# Substitutions in an antibody Fv against a bacterial GIY-YIG protein

The target was a bacterial GIY-YIG domain-containing protein.

Target sequence: MKKFYFYILRCKDSTLYCGSTNNTKNRIKRHNAGHGSIYVRAHGGGEMVYFESYPTLAEAMRREVEVKKWTRQKKENLIKAFKL

Starting heavy and light chains, each numbered sequentially: VH: DVQLQESGPSLVKPSQTLSLTCSVTGDSVSRGFWSWIRKFPGNRLEYMGYVLFDGRTYYNPSLKSRISITRDTSKNQYYLDLNSVTTEDTATYYCANFQGVYWGQGTLVTVSA VL: DIVLTQSPATLSVTPGNSVSLSCRASQSVDNYLHWYQQKSHESPRLLIKYASTLLSGIPSRFRGRGRGTRFRLSINSVETEDFGMYFCQQVLDRPRTFGGGTKLEIK

Modelled complex:
């Protein structure tokens, strides 16, 4: 069964980008090759620092919309809690 | 230094609610993700769910609506409530941080008539 | 749910020899796989994160490798304190799932 992901990238200039995808590895590859978001390309590509899986793309996108509204500090708290 | 410790009853009757407490020292339950995991007889581990710093929860679908994970930031504790238990819920219950670095010592809960 | 199958179920070894434990995922988990050790009457202890990275304080005789669906935990020159249960865990998809474990015991 396919899974969908909400994710956060940390770009090379330290800005954070939120997105949704069905394939985190391919999406990172596309961003870093300049085929993804104009935002990520303008900020030098990125590293995935957070993700959540969902059964549907719609659920992942709803989470993306929610988290995009968060303060930088709240996003950083989420990332810190996630990473090992 | 982060420490977690489970507490609660060791014996619960079928159809009752299993309620456990995890006391956290050395870190705050108002930050991060805090998990419950159980180990059945026969060494099968099951990830039950977690509560996030903002109160959002995730529950394993296998537990459906029987599970509730809550927290009390003033006591620096978080809780497991598992409703309508059966003998199949007999297990050792662990609290752990999300990353799996810090675990409580575990508490055996037996569900028996 | 992603099913993790560990083999063998039991592995008997004389201290000083080396072993390799297998974990197979029902679908790709990339490198989002952890390894735990659990000795009798103890809580699980995280040994290796993200397939291959040892946690601080874990002896260098432990080594993890793999990506995708096939993973291995190796213990070079097994010591007496290494006997116990070993579990793999995938952390890509929710729910997070564990393998059934491998019991490492003295031969």
């Amino acid at each position: 069964m396919k899974k969908f992901y909400f994710y956060i990238l940390r770009c090379k200039d330290s800005t954070l980008y939120c997105g949704s995808t069905n394939n985190t590895k391919n999406r990172i590859k596309r961003h870093n090759a300049g085929h993804g978001s104009i935002y990520v390309r303008a900020h030098g590509g990125g590293e995935m620092v957070y993700f959540e899986s969902y059964p549907t793309l719609a659920e992942a996108m709803r989470r993306e919309v929610e988290v995009k509204k968060w303060t930088r500090q709240k996003k950083e708290n989420l990332i810190k809690a996630f990473k090992l | 230094d982060v420490q977690l410790q489970e507490s609660g009853p060791s014996l619960v009757k079928p159809s009752q609610t299993l309620s456990l407490t995890c006391s956290v020292t050395g870190d705050s339950v108002s930050r991060g993700f805090w998990s419950w995991i159980r180990k059945f007889p026969g060494n099968r581990l099951e990830y039950m769910g977690y509560v996030l710093f903002d109160g959002r929860t995730y529950y394993n679908p296998s537990l459906k609506s029987r599970i509730s994970i809550t927290r009390d930031t003033s006591k620096n504790q978080y809780y497991l409530d598992l409703n309508s238990v059966t003998t199949e819920d007999t297990a050792t219950y662990y609290c752990a941080n999300f990353q799996g670095v810090y675990w409580g010592q575990g508490t055996l809960v037996t569900v028996s008539a | 749910d992603i099913v993790l199958t560990q083999s063998p179920a039991t592995l008997s070894v004389t201290p000083g020899n080396s072993v390799s434990l297998s974990c197979r995922a029902s679908q790709s988990v990339d490198n989002y796989l952890h390894w735990y050790q659990q000795k009798s009457h103890e809580s699980p202890r995280l040994l290796i994160k993200y397939a291959s990275t040892l946690l601080s304080g874990i002896p260098s005789r432990f080594r993890g490798r793999g990506r995708g669906t096939r993973f291995r935990l190796s213990i070079n020159s097994v010591e007496t304190e290494d006997f116990g249960m070993y579990f793999c865990q995938q952390v890509l998809d929710r729910p997070r799932t564990f393998g059934g474990g491998t019991k490492l015991e003295i031969k």

Every structure and binding outcome described here was predicted by computation, not measured.

Round 1. The first variant combined heavy Phe98→Ile / light Asp93→Trp. Phe98, in CDR-H3, had packed against target Phe82, while Asp93, in CDR-L3, had rested on target Lys3 and hydrogen-bonded to target Tyr5. The pair was predicted to bind more weakly, and the starting sequence remained the working design. No reliable bound structure emerged. Removing a polar anchor or placing a β-branched side chain against a target ring could each have been responsible.

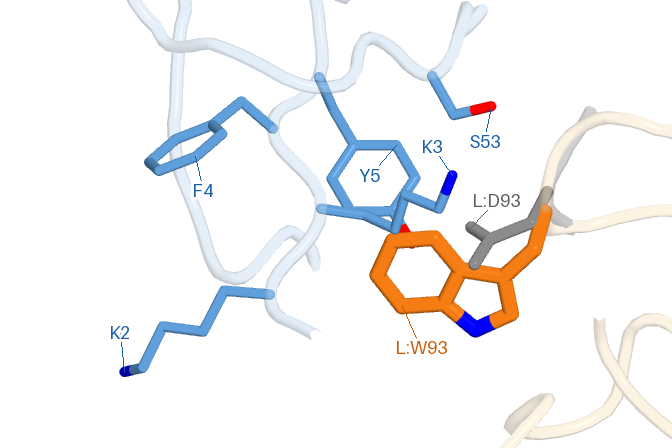
Light Asp93→Trp overlaid on the earlier pose near target Lys3, Tyr5 and Ser53, with the old side chain gray, the new one orange and target residues blue. Here and below, any dashes link polar atoms that lie close in one sampled model; some don't hold up in repeat predictions, and the text doesn't count them.

Round 2. Light Tyr32→Leu replaced a CDR-L1 ring that lay against Phe51, on a strand of the target. It came out behind in the prediction and was dropped. The model could not place the variant with confidence, so the cause stayed uncertain, although in this setting the smaller leucine may have covered Phe51 less well.

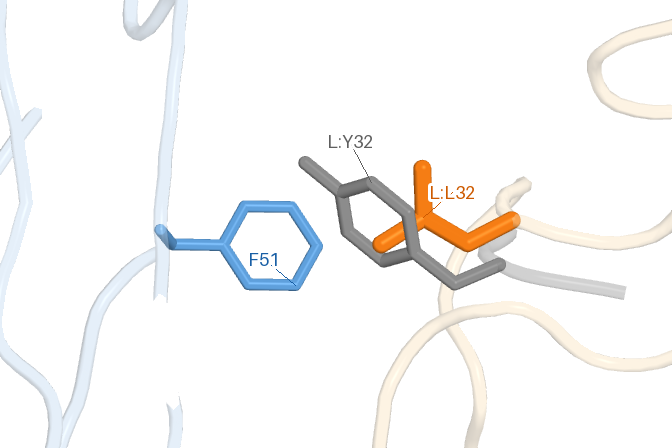
Light Tyr32→Leu beside target Phe51.

Round 3. Light Asp93→Tyr changed only the aspartate that met target Lys3 and Tyr5. This was expected to reduce affinity, and the working design kept aspartate. The variant's position on the target was unresolved. A compact, negative hydrogen-bond acceptor plausibly suited a lysine and a tyrosine hydroxyl better than a large neutral ring did.

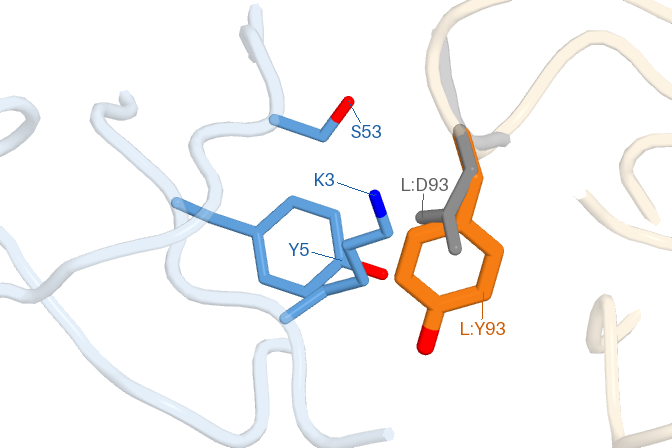
Light Asp93→Tyr overlaid on the earlier pose near target Lys3, Tyr5 and Ser53.

Round 4. Heavy Phe98→Leu / light Val91→Ile altered the residue packed against target Phe82 and a CDR-L3 residue that only grazed target Phe51. The variant was predicted to bind more tightly and became the working design. Leu98 still packed against Phe82, and Ile91 remained at the fringe of Phe51. Leucine may have fitted the helical Phe82 site more easily, or isoleucine may have supported its own loop, but the nearly unchanged contacts did not reveal which mattered.

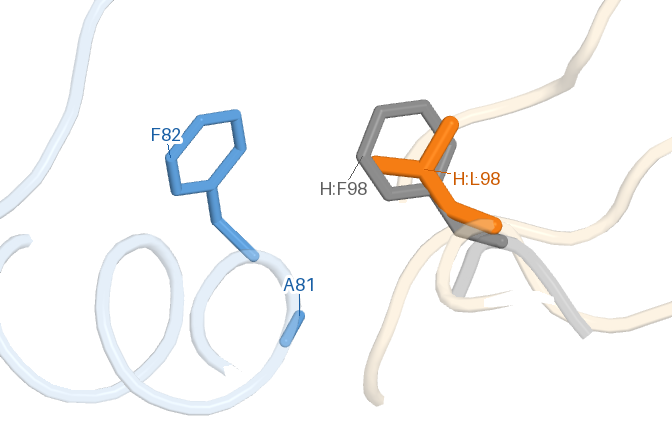
Heavy Phe98→Leu beside target Ala81 and Phe82.

Round 5. Light Ile91→Thr / light Asp93→Asn made the residue skimming target Phe51 more polar and removed the charge beside target Lys3 and Tyr5. By the model, this variant was far less likely to bind, and it was discarded. It yielded no dependable complex. Asparagine keeps roughly the shape of aspartate, so lost charge was one candidate explanation, and lost hydrophobic bulk at light position 91 was another.

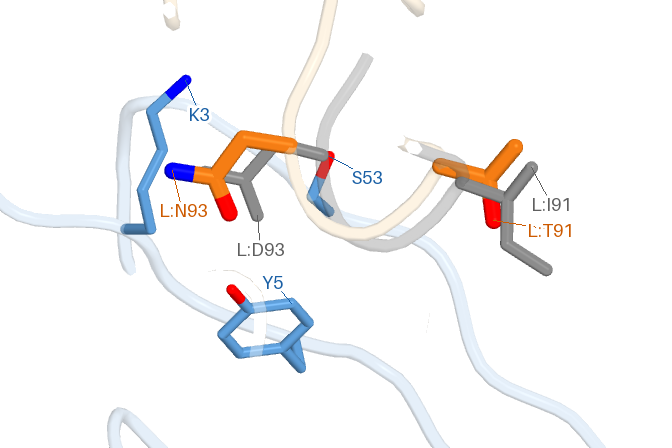
Light Asp93→Asn / light Ile91→Thr overlaid on the earlier pose, with target Lys3, Tyr5 and Ser53.

Round 6. Heavy Phe33→His changed a CDR-H1 ring nestled among target Tyr50, Leu78, Ala81 and Phe82. The substitution was predicted to diminish binding sharply and was not kept. No convincing binding arrangement was found. This largely nonpolar patch, where a target strand meets a helix, probably offered little to repay the burial of histidine's polar nitrogens.

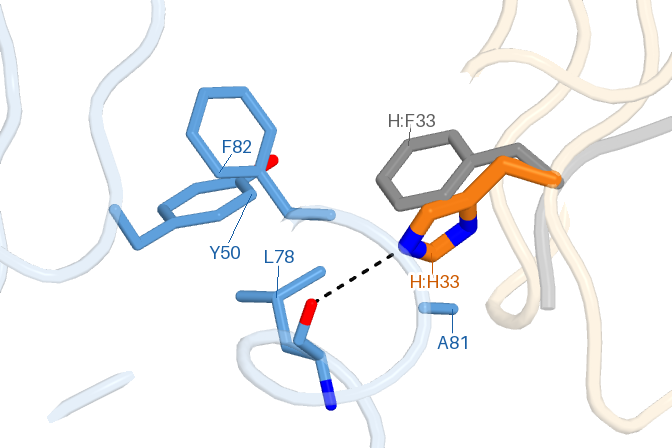
Heavy Phe33→His among target Tyr50, Leu78, Ala81 and Phe82.

Round 7. Heavy Arg31→Asp reversed the charge of a CDR-H1 residue that had no consistent contact with the target. The variant came out far behind in the prediction, so arginine stayed. Its bound structure was uncertain, and direct contacts could not explain the result. An indirect effect on the loop carrying heavy Phe33 was possible.

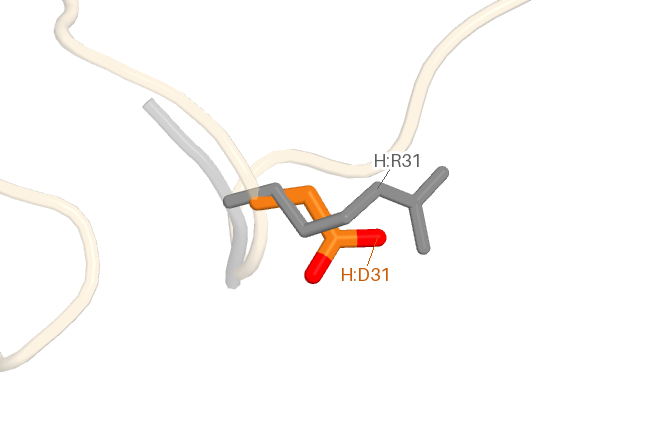
Heavy Arg31→Asp overlaid on the earlier pose, with no target residue close enough to draw.

Round 8. Heavy Gln99→Asn shortened a CDR-H3 residue that had hydrogen-bonded to the backbone of target Lys80, Ala81 and Lys83 and leaned on target Leu84. This was expected to enhance affinity, and it joined the working design. Asn99 bonded instead to the backbone of target Phe82 and Leu84, at the very end of the target chain. Light His34 and light Lys49 both lost their packing against Leu84, and Lys49 also lost its hydrogen bond to that residue's backbone. The shorter, less flexible amide may have held the target's tail in a better position, outweighing those losses.

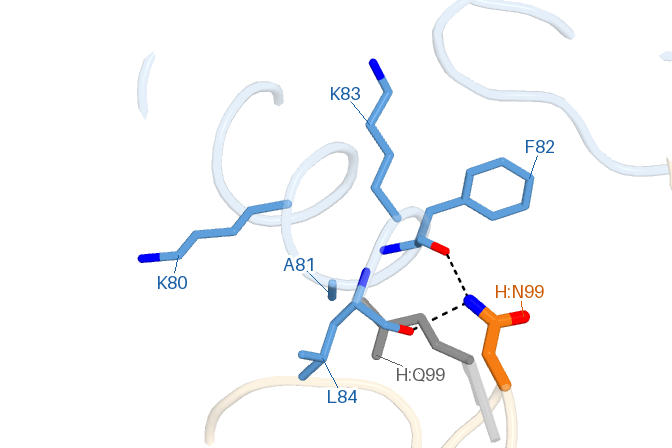
Heavy Gln99→Asn beside target residues Lys80 through Leu84.

Round 9. Heavy Phe33→Tyr / light Leu92→Phe enlarged two hydrophobic residues. Phe33 had sat among target Tyr50, Leu78, Ala81 and Phe82, and Leu92, in CDR-L3, against target Tyr5 and Phe51. The combination was predicted to bind much more weakly and was set aside. The model settled on no trustworthy complex. A buried hydroxyl at heavy position 33 or crowding at light position 92 could each have disrupted the fit.

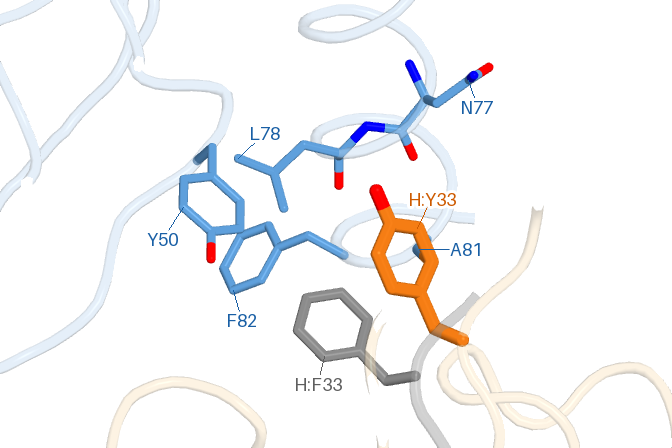
Heavy Phe33→Tyr with target Tyr50, Asn77, Leu78, Ala81 and Phe82.

Round 10. Light Tyr32→Arg / light Asp93→Ser replaced the ring against target Phe51 and the aspartate at target Lys3 and Tyr5. A large drop in affinity was predicted, and the working design stood. The variant could not be positioned reliably. Together the substitutions made the light chain more positive near a target surface that carried lysines, which may have been unfavorable, though their separate effects were unknown.

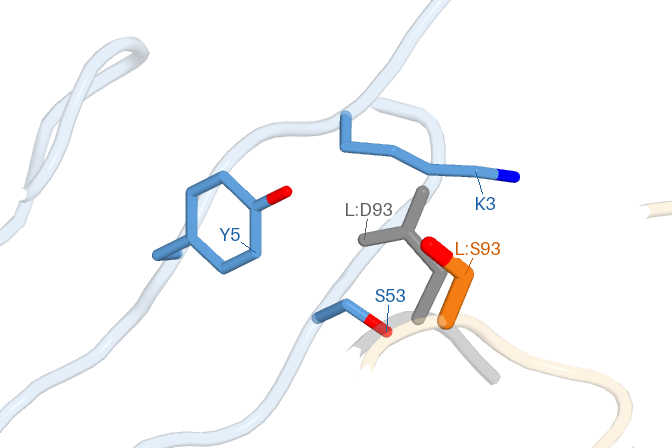
Light Asp93→Ser near target Lys3, Tyr5 and Ser53.

Round 11. Heavy Asn99→Asp / light Asp30→Tyr changed the amide bonded to the backbone of target Phe82 and Leu84, along with a CDR-L1 aspartate at the edge of target Lys25. The model rated the variant much less likely to bind, and neither substitution was retained. No clear binding mode remained. Unlike asparagine, a charged aspartate side chain cannot donate a hydrogen bond to a backbone carbonyl, and tyrosine would have removed an attraction to Lys25. Either might have contributed.

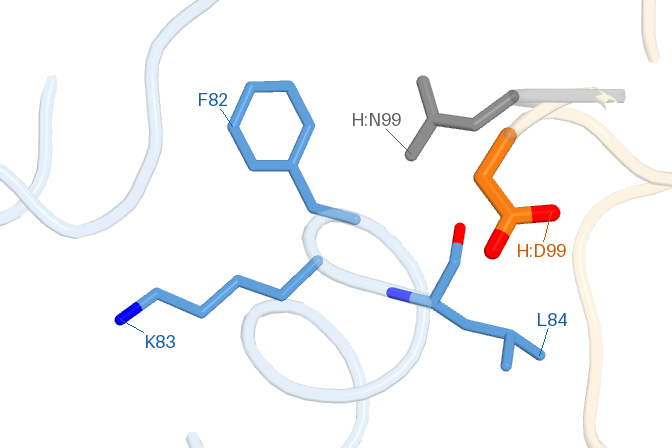
Heavy Asn99→Asp overlaid on the earlier pose near target Phe82, Lys83 and Leu84.

Round 12. Heavy Leu52→Asp put a charge in CDR-H2 where leucine had packed against target Leu78. It was predicted to boost binding and was carried forward. Asp52 itself only brushed target Arg63, but the contacts of its neighbors shifted. Heavy Phe53 gained packing against target Ala81. Heavy Asp54 no longer lay near the like charge of target Glu66 and formed a salt bridge with target Lys74, while heavy Arg56 switched its salt bridge from target Glu66 to target Glu52. The benefit therefore seemed to come from a resettled loop with better-matched charges.

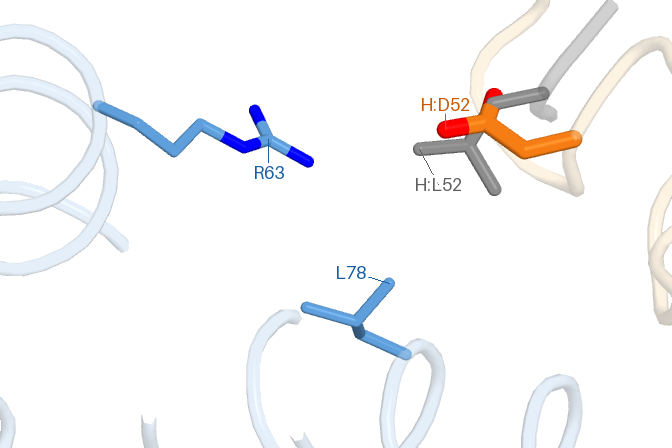
Heavy Leu52→Asp with target Arg63 and Leu78.

Round 13. Heavy Phe53→Tyr / light Asp93→Phe altered the CDR-H2 ring lodged among target Trp70, Lys74, Asn77, Leu78 and Ala81, and the aspartate at target Lys3 and Tyr5. This pair fell far behind in the prediction and was rejected. Its placement on the target was unreliable. A ring at light position 93 had already been unfavorable alone in round 3, so the added hydroxyl at heavy position 53 could not be blamed with any certainty.

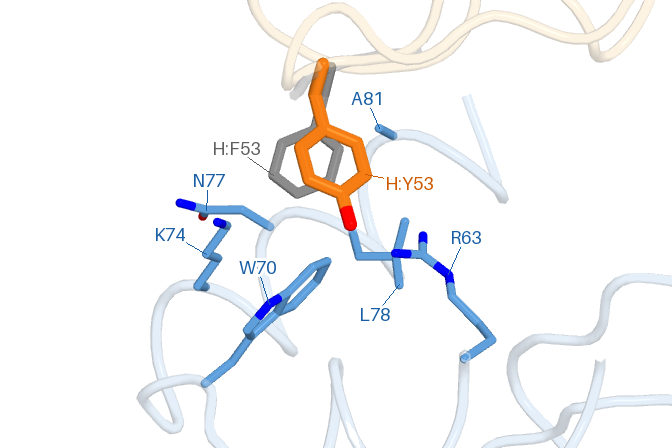
Heavy Phe53→Tyr overlaid on the earlier pose among target Arg63, Trp70, Lys74, Asn77, Leu78 and Ala81.

Round 14. Heavy Leu98→Tyr returned a ring to the position packed against target Phe82. Binding was predicted to be much weaker, and leucine was kept. Tyr98 still reached Phe82, but heavy Phe33 lost that contact, heavy Phe53 lost target Ala81, and heavy Asn97 lost its hydrogen bond to the backbone of target Leu84. Heavy Asp54 again approached target Glu66. New contacts from heavy Asn99 and light Lys49 to Leu84 apparently did not compensate. The bulkier side chain seemed to keep its own contact at its neighbors' expense.

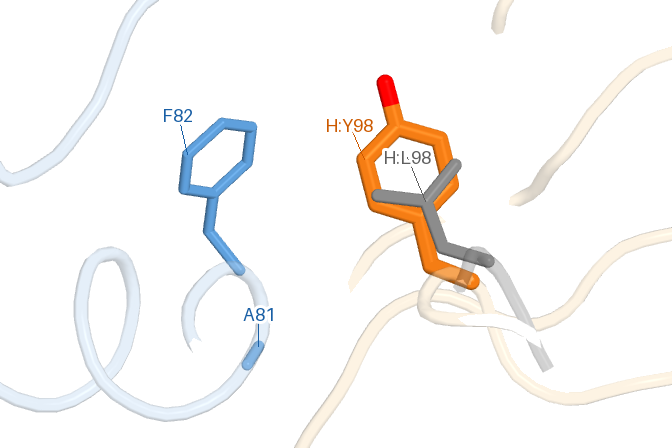
Heavy Leu98→Tyr beside target Ala81 and Phe82.

Round 15. Heavy Asp27→Met / light Tyr32→Leu replaced a CDR-H1 aspartate that scarcely reached target Leu84 and the tyrosine against target Phe51. The pair came out ahead in the prediction and became the working design. Met27 packed against Leu84, and Leu32 preserved the contact with Phi51's ring. A flexible nonpolar side chain was a plausible improvement over an acid beside the target's terminal leucine. Light Tyr32→Leu had been unfavorable alone in round 2, but the rest of the antibody had since changed, so the gain could not be assigned to methionine alone.

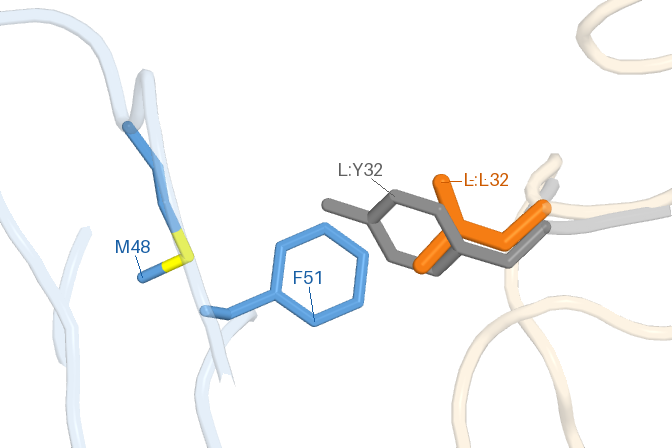
Light Tyr32→Leu near target Met48 and Phe51.

Round 16. Heavy Phe33→Met / light Asp93→Glu changed the ring among target Tyr50, Leu78, Ala81 and Phe82 and lengthened the acid at target Lys3 and Tyr5. These substitutions were expected to reduce affinity and were not adopted. Met33 kept the other partners but lost Leu78. Glu93 stayed against Lys3 and formed a salt bridge with it, but lost the hydrogen bond to Tyr5. Preserving hydrophobicity and charge was apparently not enough when the shapes changed, though the two effects were not separated.

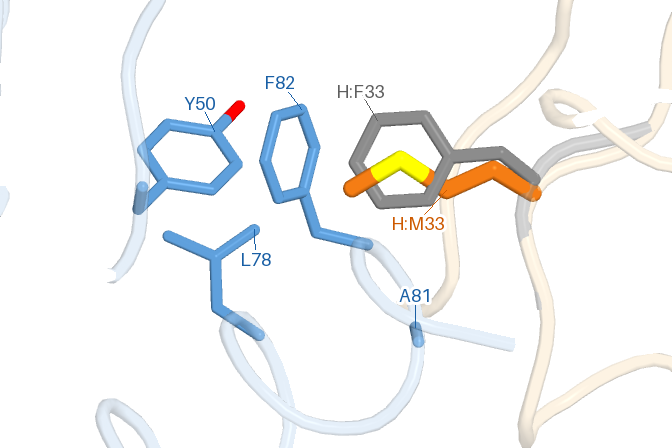
Heavy Phe33→Met among target Tyr50, Leu78, Ala81 and Phe82.

Round 17. Light Asn31→Thr exchanged a CDR-L1 residue that made no lasting contact with the target. Predicted binding was essentially unchanged, and the working design kept asparagine. Thr31 did not engage the target either, consistent with a neutral swap of small polar residues outside the interface.

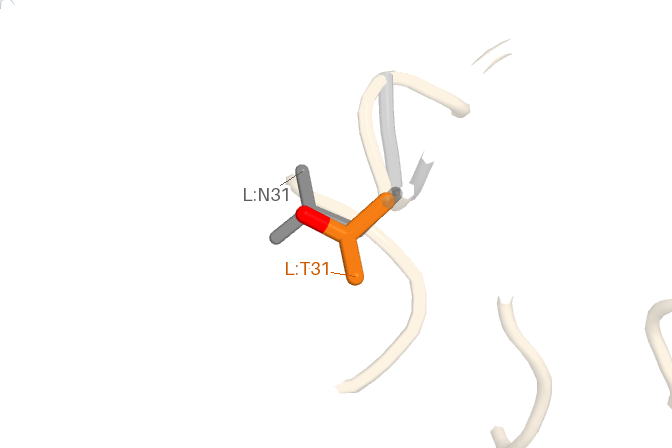
Light Asn31→Thr, with no target residue near enough to be shown.

The best design was the one reached in round 15. It carried heavy Asp27→Met / Leu52→Asp / Phe98→Leu / Gln99→Asn and light Tyr32→Leu / Val91→Ile. It was predicted to bind far more tightly than the starting design, with a confidently modelled interface.

Final sequences: VH: DVQLQESGPSLVKPSQTLSLTCSVTGMSVSRGFWSWIRKFPGNRLEYMGYVDFDGRTYYNPSLKSRISITRDTSKNQYYLDLNSVTTEDTATYYCANLNGVYWGQGTLVTVSA VL: DIVLTQSPATLSVTPGNSVSLSCRASQSVDNLLHWYQQKSHESPRLLIKYASTLLSGIPSRFRGRGRGTRFRLSINSVETEDFGMYFCQQILDRPRTFGGGTKLEIK

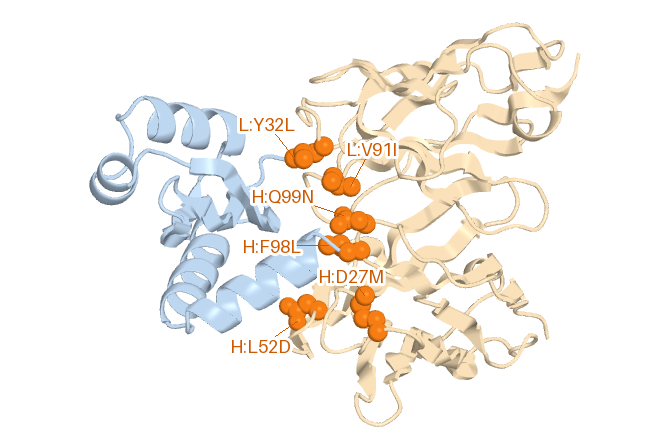
The whole final complex, with the target pale blue, the antibody pale orange and the side chains that differ from the start as orange spheres.

The predictions favored closely fitted nonpolar side chains around the target's last helix. Heavy Phe33 covered target Tyr50, Leu78, Ala81 and Phe82, heavy Phe53 sat between target Trp70 and that helix, and heavy Leu98 met target Phe82. At the target's tail, the favored arrangement had neutral amides at heavy positions 97 and 99 bonding to the backbone and heavy Met27 against Leu84. On the target's strands, light Leu32 and Leu92 covered Phe51 and Tyr5, while light Arg94 hydrogen-bonded with Lys3 and Ser53.

Around these patches, the model preferred complementary charges: heavy Asp54 with target Lys74, heavy Arg56 with target Glu52, and light Asp30 with target Lys25. The first two pairings appeared with aspartate at heavy position 52. Light position 93 appeared to need a short acid beside target Lys3 and Tyr5, since every variant replacing it fared worse, although only tyrosine was tried alone. The clearest things to avoid, by these predictions, were histidine at heavy position 33, tyrosine at heavy position 98 or light position 93, and aspartate at heavy position 31, even though the arginine there made no steady contact with the target.